# Mutations at the interface of a minibinder and a Roseibium DUF4087 protein

The binder covered a surface of strands and loops on a DUF4087 domain-containing protein from Roseibium, where aromatic rings and prolines lay among polar and acidic side chains.

Target sequence: MDGNWKIFRAAGLSVFLTGALGSGWAAAAETRCGWIQNPTPGNWWFTDADETWTIRTQGTPWEPLGMDRIGDISAGDYRKSNGNYGYGCACAEADTSIYEGEPYITAIHSFTQIPLSRCDSDPALAQ

Starting minibinder, 93 residues: QFDAFFRVLRRLLDDDDGVKGWEKEIIKAAEEILELLQDKDFDDDELEDKAFDLADFVEEINAANPEIFRRLRRGYRRFLKEIDGMLWRRSNQ

A model of the two together, with the target as the first chain:
């Protein structure tokens, strides 16, 4: 009788170490709202209350994970600044890092373009 | 500020003869962008063309000598950020 009970006790020791092994995960992704900017070809910035984050720049192949989640911002509520290039307002769930003293977005987990009025009326985003 | 970017370019050229041709082309492209932005009614197709020219020269430096690009990239990014800031401020007028 005791042997099967010990086996169940040992089998119940399946602690989910996967969560512990992921303890090296970056700081939790943060939801940030602000200006999504593409004013010149290949140059992408995001300006929230904290920083103007670099998403990517022309002349380099590097871009954040999930860059394609941004989509075509000119299809939404959008303000032109240079031909068809310009900017919109958005909220994104993103990972960030400081690299060589410069603020970067390193991953985009979700991206939602929202009305320009949300950024225009936000005193933390005022120009 | 733009003077700082051009100063970095000229210093890199002095340190490495391998980029002398690219320094002239990058400086020319960057100066043409700044000159274009002086006109409140600038031609946006022309700005796009010059931005692509600048990007092409920078990519050629990175491909030919990644170490020189690493010394240039902060100044280049600041230049792009300033140009995009100028466009931003004009669109909010």
């Amino acid at each position: 009788m005791d042997g099967n009970w010990k086996i169940f006790r040992a089998a119940g020791l399946s602690v989910f170490l996967t969560g512990a092994l992921g303890s090296g995960w970056a700081a939790a992704a943060e939801t940030r709202c602000g200006w999504i900017q593409n004013p010149t070809p290949g140059n992408w910035w995001f300006t929230d209350a904290d920083e103007t984050w670099t998403i990517r720049t022309q002349g380099t192949p590097w871009e954040p994970l999930g860059m394609d989640r941004i989509g075509d911002i000119s299809a939404g509520d959008y303000r032109k600044s240079n031909g068809n290039y310009g900017y919109g307002c958005a909220c994104a769930e993103a990972d960030t890092s400081i690299y060589e003293g410069e603020p970067y977005i390193t991953a985009i987990h979700s991206f939602t373009q929202i009305p320009l009025s949300r950024c225009d009326s936000d005193p933390a985003l005022a120009q | 500020q733009f003077d700082a970017f051009f100063r970095v370019l000229r210093r890199l050229l002095d340190d490495d003869d391998g980029v002398k041709g690219w320094e002239k082309e990058i400086i020319k492209a960057a100066e043409e962008i700044l000159e274009l932005l002086q006109d409140k009614d600038f031609d946006d197709d022309e700005l796009e063309d010059k931005a692509f020219d600048l990007a092409d020269f920078v990519e050629e430096i990175n491909a030919a000598n990644p170490e020189i690009f690493r010394r240039l990239r902060r100044g280049y990014r600041r230049f792009l950020k300033e140009i995009d800031g100028m466009l931003w401020r004009r669109s909010n007028q």

Binder helix 4 crossed the target's Trp45 and Pro39, reaching Glu100 at one end and Tyr87 at the other. Helix 3 met the target loops around Pro41, Gln58 and Asn82. All structures and binding outcomes were computational estimates, and none was measured. The starting design served as the first lead.

## Trial 1. Asp84Glu

With Asp84Glu, the binder was expected to bind less tightly. Asp84, on helix 4, had hydrogen-bonded to target Thr40 and Trp45. Glutamate preserved the packing on target Pro39 and Trp45 but bonded to Gln37 instead, suggesting that its extra methylene carried the carboxylate past its original partners.

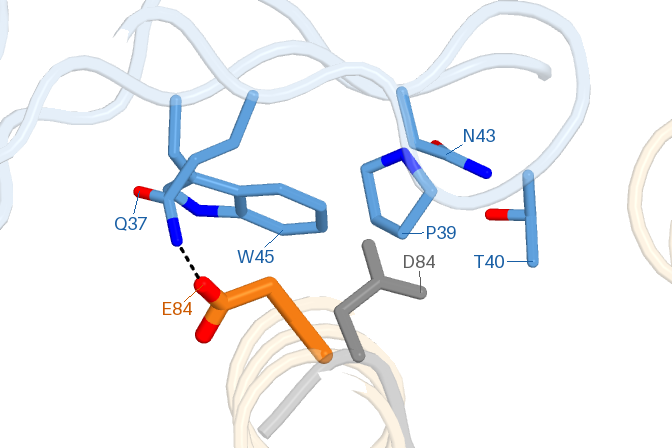
Asp84Glu beside target Gln37, Thr40 and Trp45, with the old side chain gray, the new one orange and target residues blue. The close-ups each come from a single predicted structure, whose polar contacts are dashed; only those that persist from model to model count as bonds in the text.

## Trial 2. Leu47Asp + Tyr76Gln + Ile83Tyr + Ser91Leu

These mutations made predicted binding far weaker, and the variant could not be placed reliably. Leu47 had rested on target Asn82, while Tyr76 and Ser91 had hydrogen-bonded to target Gln58 and Tyr87, respectively. Disrupting any of these could have contributed.

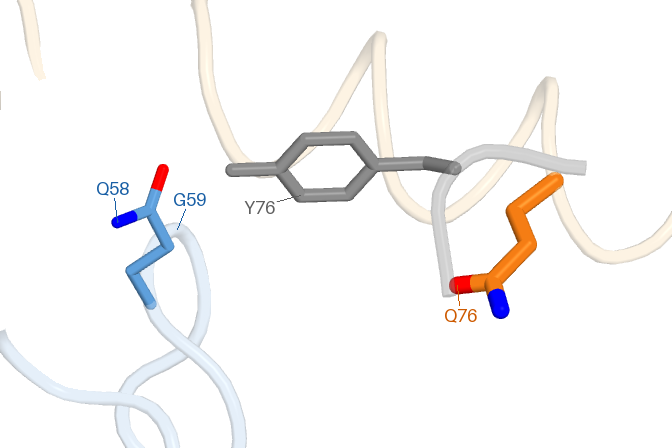
Tyr76Gln, overlaid on the earlier pose, near target Gln58 and Gly59.

## Trial 3. Leu54Lys + Arg73Ile + Lys81Pro + Ile83Ala

The substitutions greatly reduced computed affinity and left the binding geometry uncertain. Isoleucine could not reproduce Arg73's salt bridge to target Glu100, and proline may have distorted helix 4 where Lys81 had met target Trp45 and Thr52.

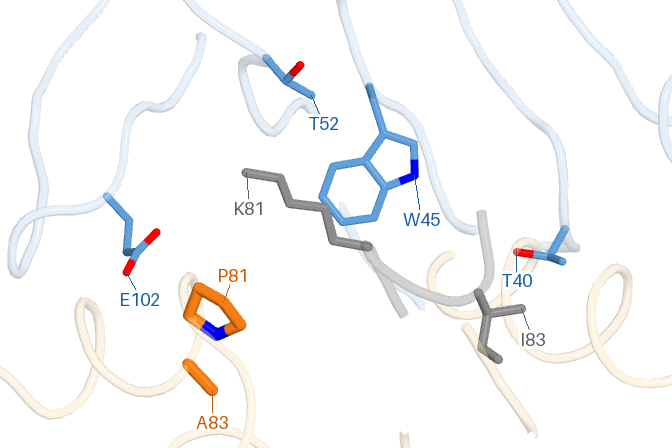
Lys81Pro + Ile83Ala, overlaid on the earlier pose, near target Trp45 and Thr52.

## Trial 4. Glu48Trp + Leu54Lys + Phe69Asn + Lys81Tyr

This variant showed a large loss in predicted affinity, with no dependable model of the complex. Bulky rings replaced flexible side chains beside target Tyr85 and Trp45, while the Phe69 ring that had covered target Thr60 was removed. Crowding and lost packing were both plausible causes.

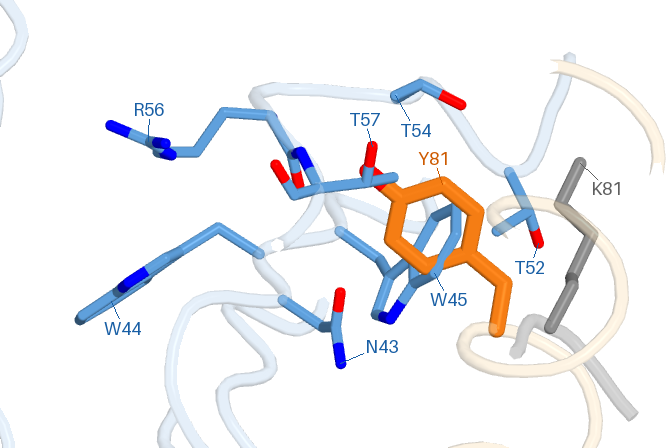
Lys81Tyr, overlaid on the earlier pose, near target Trp45 and Thr52.

## Trial 5. Leu54Met + Glu59Asp + Phe69Leu + Arg73Ser

Together, these mutations weakened modelled binding, and the binder's orientation became uncertain. Serine could not replace Arg73's charge beside target Glu100, and the smaller residues at binder positions 59 and 69 may have covered target Gly59 and Thr60 less well.

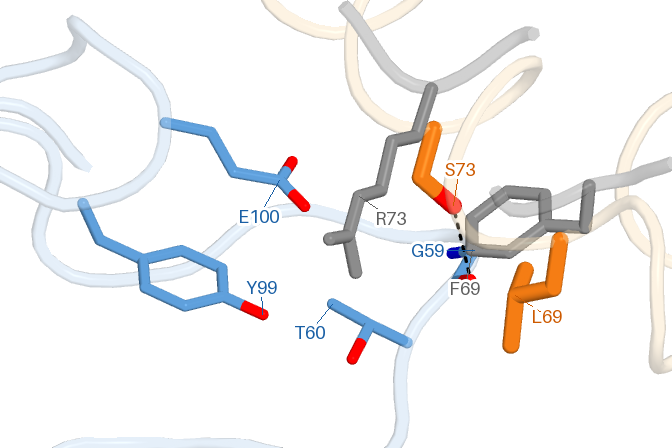
Arg73Ser + Phe69Leu near target Thr60, Tyr99 and Glu100.

## Trial 6. Phe42Glu + Leu80Phe

With Phe42Glu + Leu80Phe, looser binding was expected, and no reliable arrangement emerged. Leu80 had nestled among target Asn43, Trp45, Thr57 and Gln58, where a rigid ring may have fitted poorly. The new charge at binder loop position 42, which had only grazed target Asn82, could also have mattered.

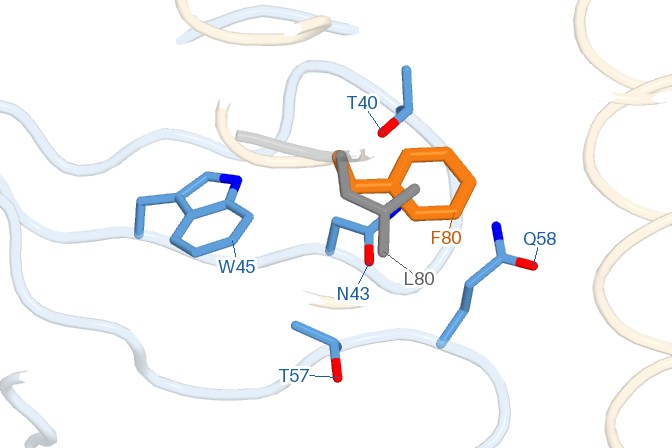
Leu80Phe among target Asn43, Trp45, Thr57 and Gln58.

## Trial 7. Tyr76Phe

Tyr76Phe made predicted binding weaker. The helix 4 ring still lay against target Gln58 but lacked the hydroxyl that had bonded to it. Binder Asp84 also exchanged its bonds with target Thr40 and Trp45 for Gln37, so the hydroxyl may have helped position the helix.

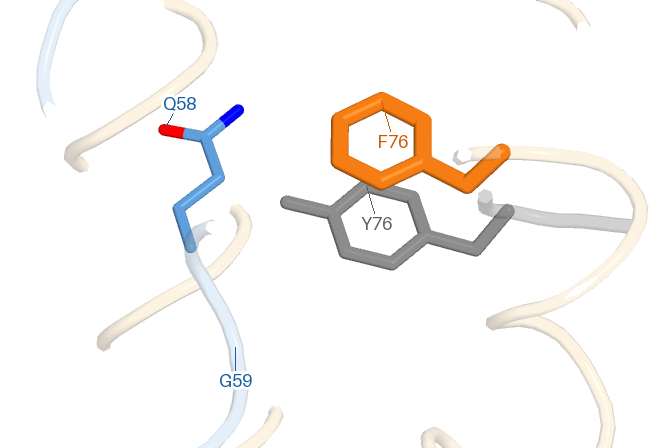
Tyr76Phe beside target Gln58 and Gly59.

## Trial 8. Leu87Gly

The Leu87Gly substitution reduced computed affinity and left the complex poorly defined. It removed the side chain covering target Pro39, probably sacrificing nonpolar contact while making helix 4 more flexible.

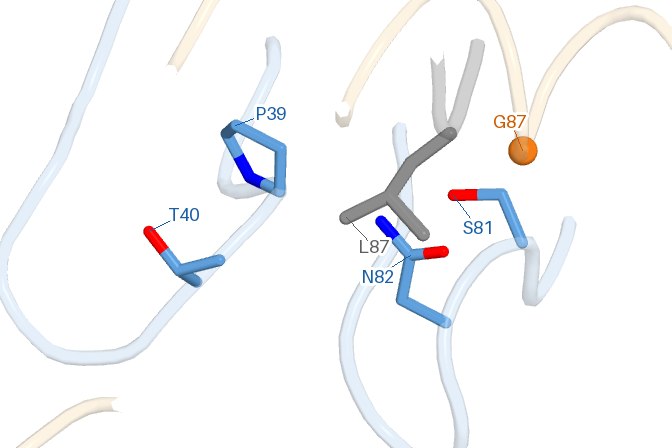
Leu87Gly near target Pro39, Ser81 and Asn82.

## Trial 9. Trp88Phe

Trp88Phe gave a gain in predicted affinity and became the current lead. The smaller ring, late in helix 4, retained contact with target Trp35, Gln37, Tyr87 and Gln127, while binder Arg78 gained packing against target Glu102. Phenylalanine may have fitted more comfortably, although its unchanged partners offered no clear explanation.

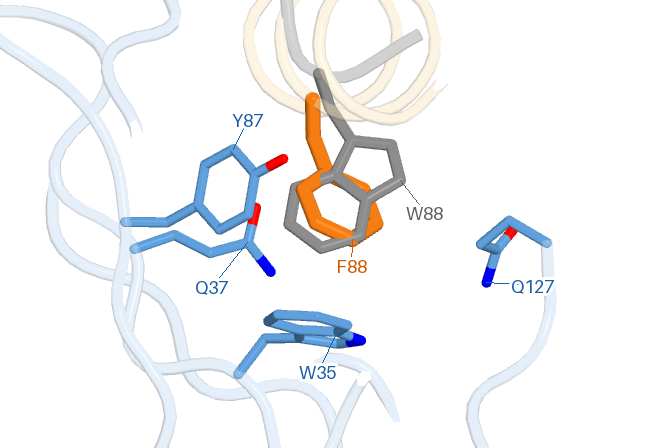
Trp88Phe among target Trp35, Gln37, Tyr87 and Gln127.

## Trial 10. Ser91Trp

Ser91Trp left modelled binding essentially unchanged and was not retained. Serine's side-chain bond to target Tyr87 gave way to packing and a backbone bond, and the indole bonded to the backbone of target Ser81. The end of helix 4 apparently accommodated bulk without benefiting from it.

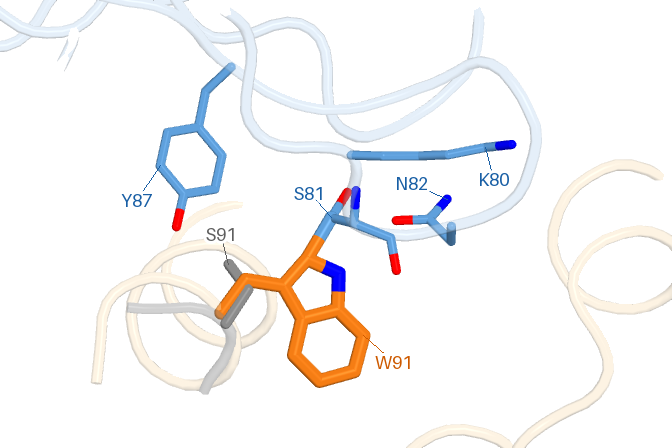
Ser91Trp beside target Ser81 and Tyr87.

## Trial 11. Ala55Glu + Arg78Lys + Leu87Ile + Phe88Leu

With these mutations, the binder was expected to bind about as tightly, so the current lead stood. Glu55 still met target Gln58, Lys78 preserved a salt bridge to target Glu102, and Ile87 stayed on target Pro39. Leu88 lost target Trp35 and Gln127 but reached Pro39, possibly an even exchange.

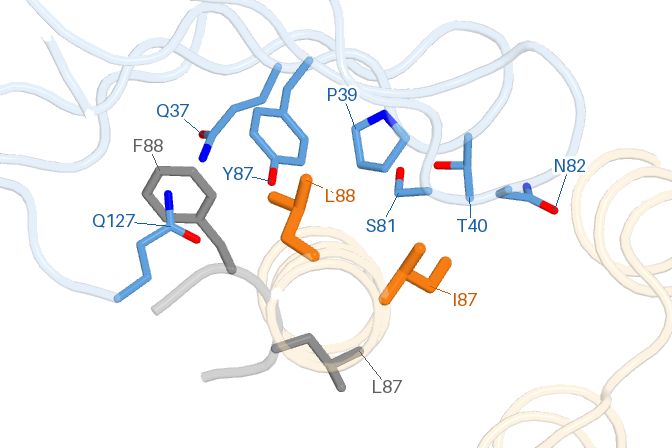
Phe88Leu + Leu87Ile near target Gln37, Pro39 and Tyr87.

## Trial 12. Phe42Leu

Phe42Leu made little difference to predicted binding and was set aside. This loop residue had only brushed target Ser81 and Asn82, and leucine remained marginal beside Ser81, consistent with a peripheral role.

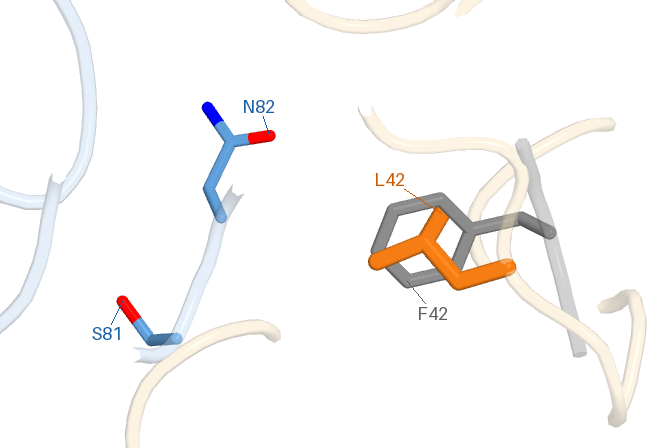
Phe42Leu near target Ser81 and Asn82.

## Trial 13. Glu48Asn + Leu80Ile

Glu48Asn + Leu80Ile greatly enhanced computed affinity, and both mutations entered the current lead. On helix 3, Glu48 had scarcely reached target Tyr85, whereas the shorter, neutral asparagine packed against Pro41 and Tyr85 and hydrogen-bonded to Asn82. On helix 4, Ile80 kept target Trp45 and exchanged Thr57 for Asn43. Both helices may have seated better, but neither mutation was tested alone.

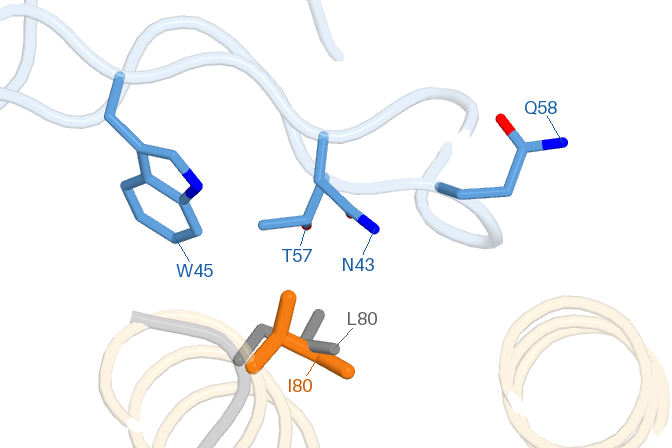
Leu80Ile among target Asn43, Trp45 and Thr57.

## Trial 14. Asp44Ser + Phe88Leu

This variant showed no appreciable change in predicted affinity and was not kept. Ser44, on helix 3, added hydrogen bonds to target Asn82 and the Gly83 backbone. Leu88 again traded target Trp35 and Gln127 for Pro39, and binder Asn92 lost contacts with target Trp35 and Tyr87. Gains and losses may have cancelled.

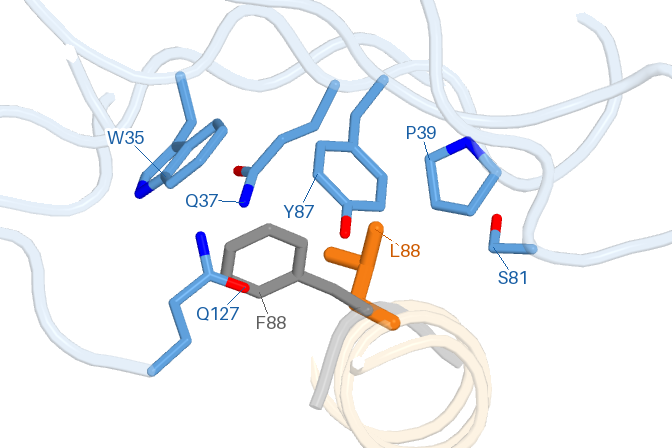
Phe88Leu near target Trp35, Pro39 and Tyr87.

## Trial 15. Ala51Val

Ala51Val left computed binding about the same and was not adopted. Valine extended from helix 3 to target Thr40, where alanine had made no consistent contact, but binder Phe42 lost its packing against target Asn82, perhaps offsetting the addition.

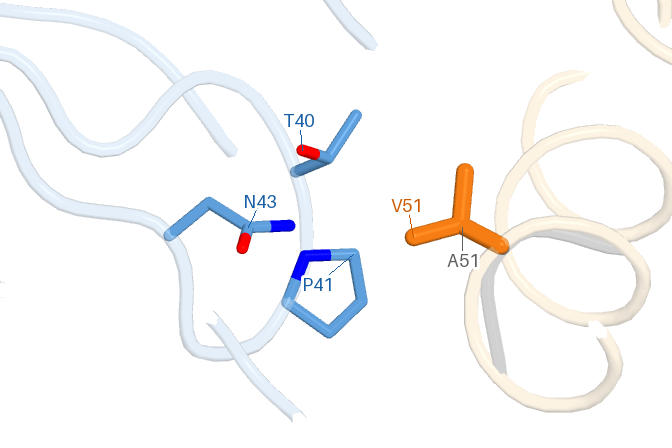
Ala51Val near target Thr40, Pro41 and Asn43.

## Trial 16. Phe42Tyr + Ala55Ser + Tyr76Ser + Ser91Lys

With this combination, the binder was expected to bind far less tightly. Tyr42 and Ser55 added hydrogen bonds to target Asn82 and Gln58, respectively, while Lys91 lacked serine's bonding to target Tyr87. Ser76 no longer reached target Thr60 or the Gln58 backbone, and binder Phe69 lost target Thr60 and Pro61. Reduced contact with that loop may have outweighed the new bonds.

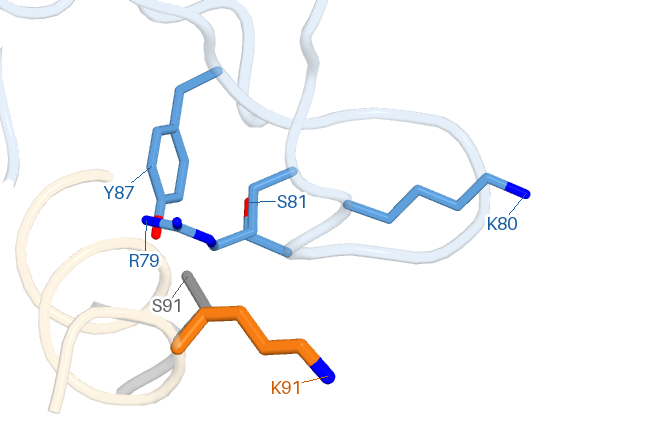
Ser91Lys beside target Arg79, Lys80, Ser81 and Tyr87.

## Trial 17. Asp84Tyr + Asn92Asp

This pair made modelled binding weaker. Tyr84 lay against target Thr40 and Trp45 without aspartate's hydrogen bonds. In the binder's terminal loop, Asp92 lost target Trp35 and Tyr87 and only skimmed Arg79. Either change could have accounted for the decline.

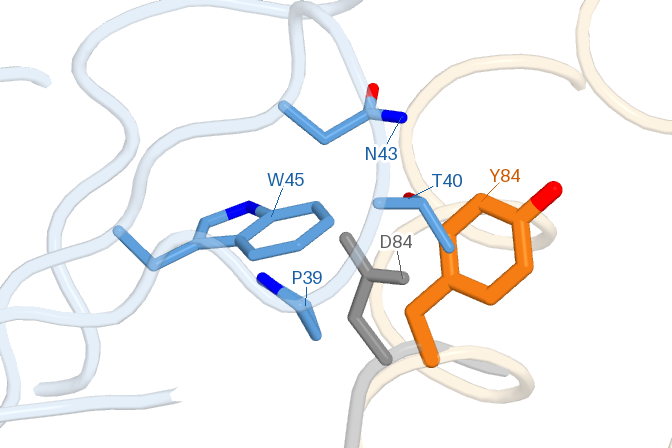
Asp84Tyr near target Thr40, Asn43 and Trp45.

## Trial 18. Leu87Tyr

The Leu87Tyr substitution lowered predicted affinity. The new ring touched target Thr40, Ser81 and Asn82 but left Pro39, and helix 3 lost packing against target Gly83 and Tyr85. Together with the glycine result, this suggested that a medium-sized aliphatic residue suited the proline surface.

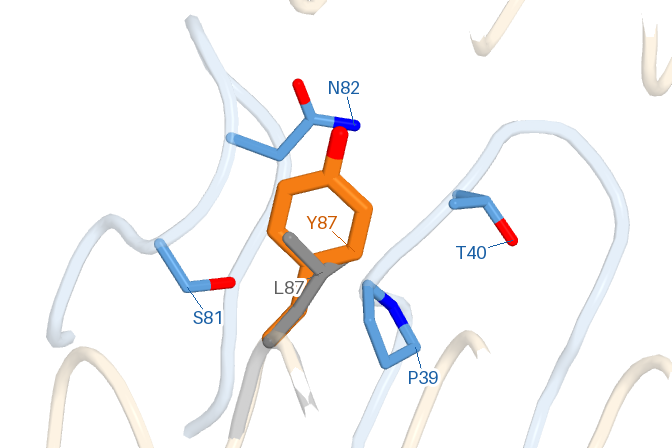
Leu87Tyr near target Pro39, Thr40, Ser81 and Asn82.

## Trial 19. Phe52Asn + Glu59Ala + Arg70Phe + Ser91Ala

These mutations strengthened predicted binding and were carried forward. Asn52, on helix 3, stayed against target Pro41 and added a hydrogen bond to Gln58. Ala59 still met target Gly59, while Phe70 only grazed target Tyr99 and Glu100. Ala91 gave up bonding to target Tyr87, which binder Asn92 now engaged through its side chain instead of its backbone. The new amide bonding may have helped, but individual contributions were unresolved.

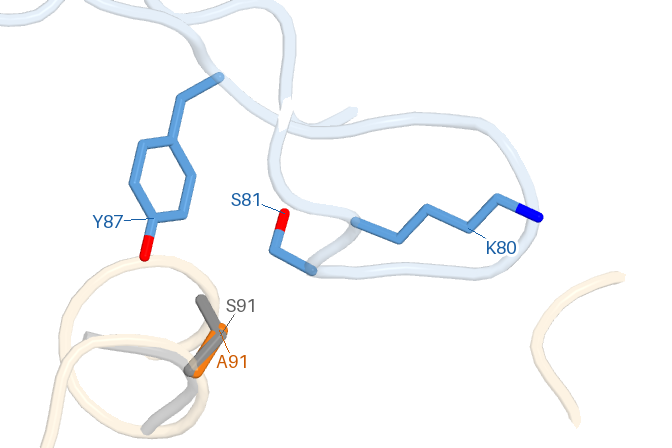
Ser91Ala beside target Lys80, Ser81 and Tyr87.

## Final design and target preferences

The best design combined Glu48Asn + Phe52Asn + Glu59Ala + Arg70Phe + Leu80Ile + Trp88Phe + Ser91Ala. It was predicted to bind far more tightly than the starting design, through a confidently modelled interface.

Final sequence: QFDAFFRVLRRLLDDDDGVKGWEKEIIKAAEEILELLQDKDFDDDELNDKANDLADFVAEINAANPEIFFRLRRGYRRFIKEIDGMLFRRANQ

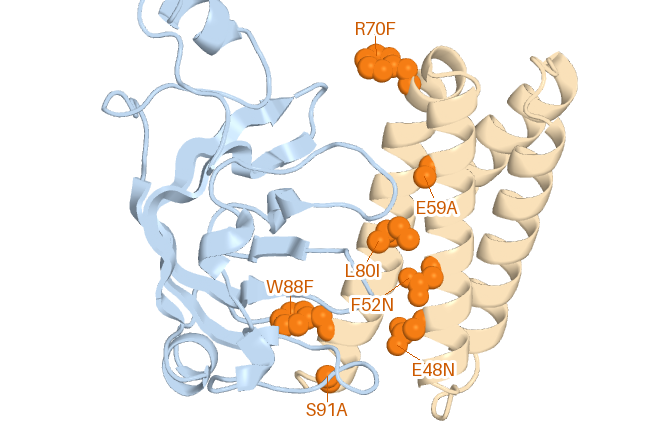
The final complex, with the target pale blue, the binder pale orange and side chains that differ from the start as orange spheres.

The predictions favored an interface carried by binder helix 4: a hydroxyl-bearing ring at 76 for the target's Gln58 loop, a branched aliphatic residue at 80 against Trp45, a short carboxylate at 84 for Thr40 and Trp45, and leucine or a similar residue at 87 over Pro39. Binder position 88 favored phenylalanine over tryptophan, with leucine tolerated in combinations. In the final model, binder arginines paired with target Glu100 and Glu102, while asparagines at 48 and 52 on helix 3 bonded to target Asn82 and Gln58, although these features were never tested singly.

Binder positions 42, 51 and 91 tolerated some variation. The predictions argued against lengthening Asp84, removing the Tyr76 hydroxyl, or replacing Leu87 with glycine or tyrosine. Combined mutations also cautioned, less conclusively, against a ring at binder position 80, proline or tyrosine at 81, and loss of the positive charge at 73.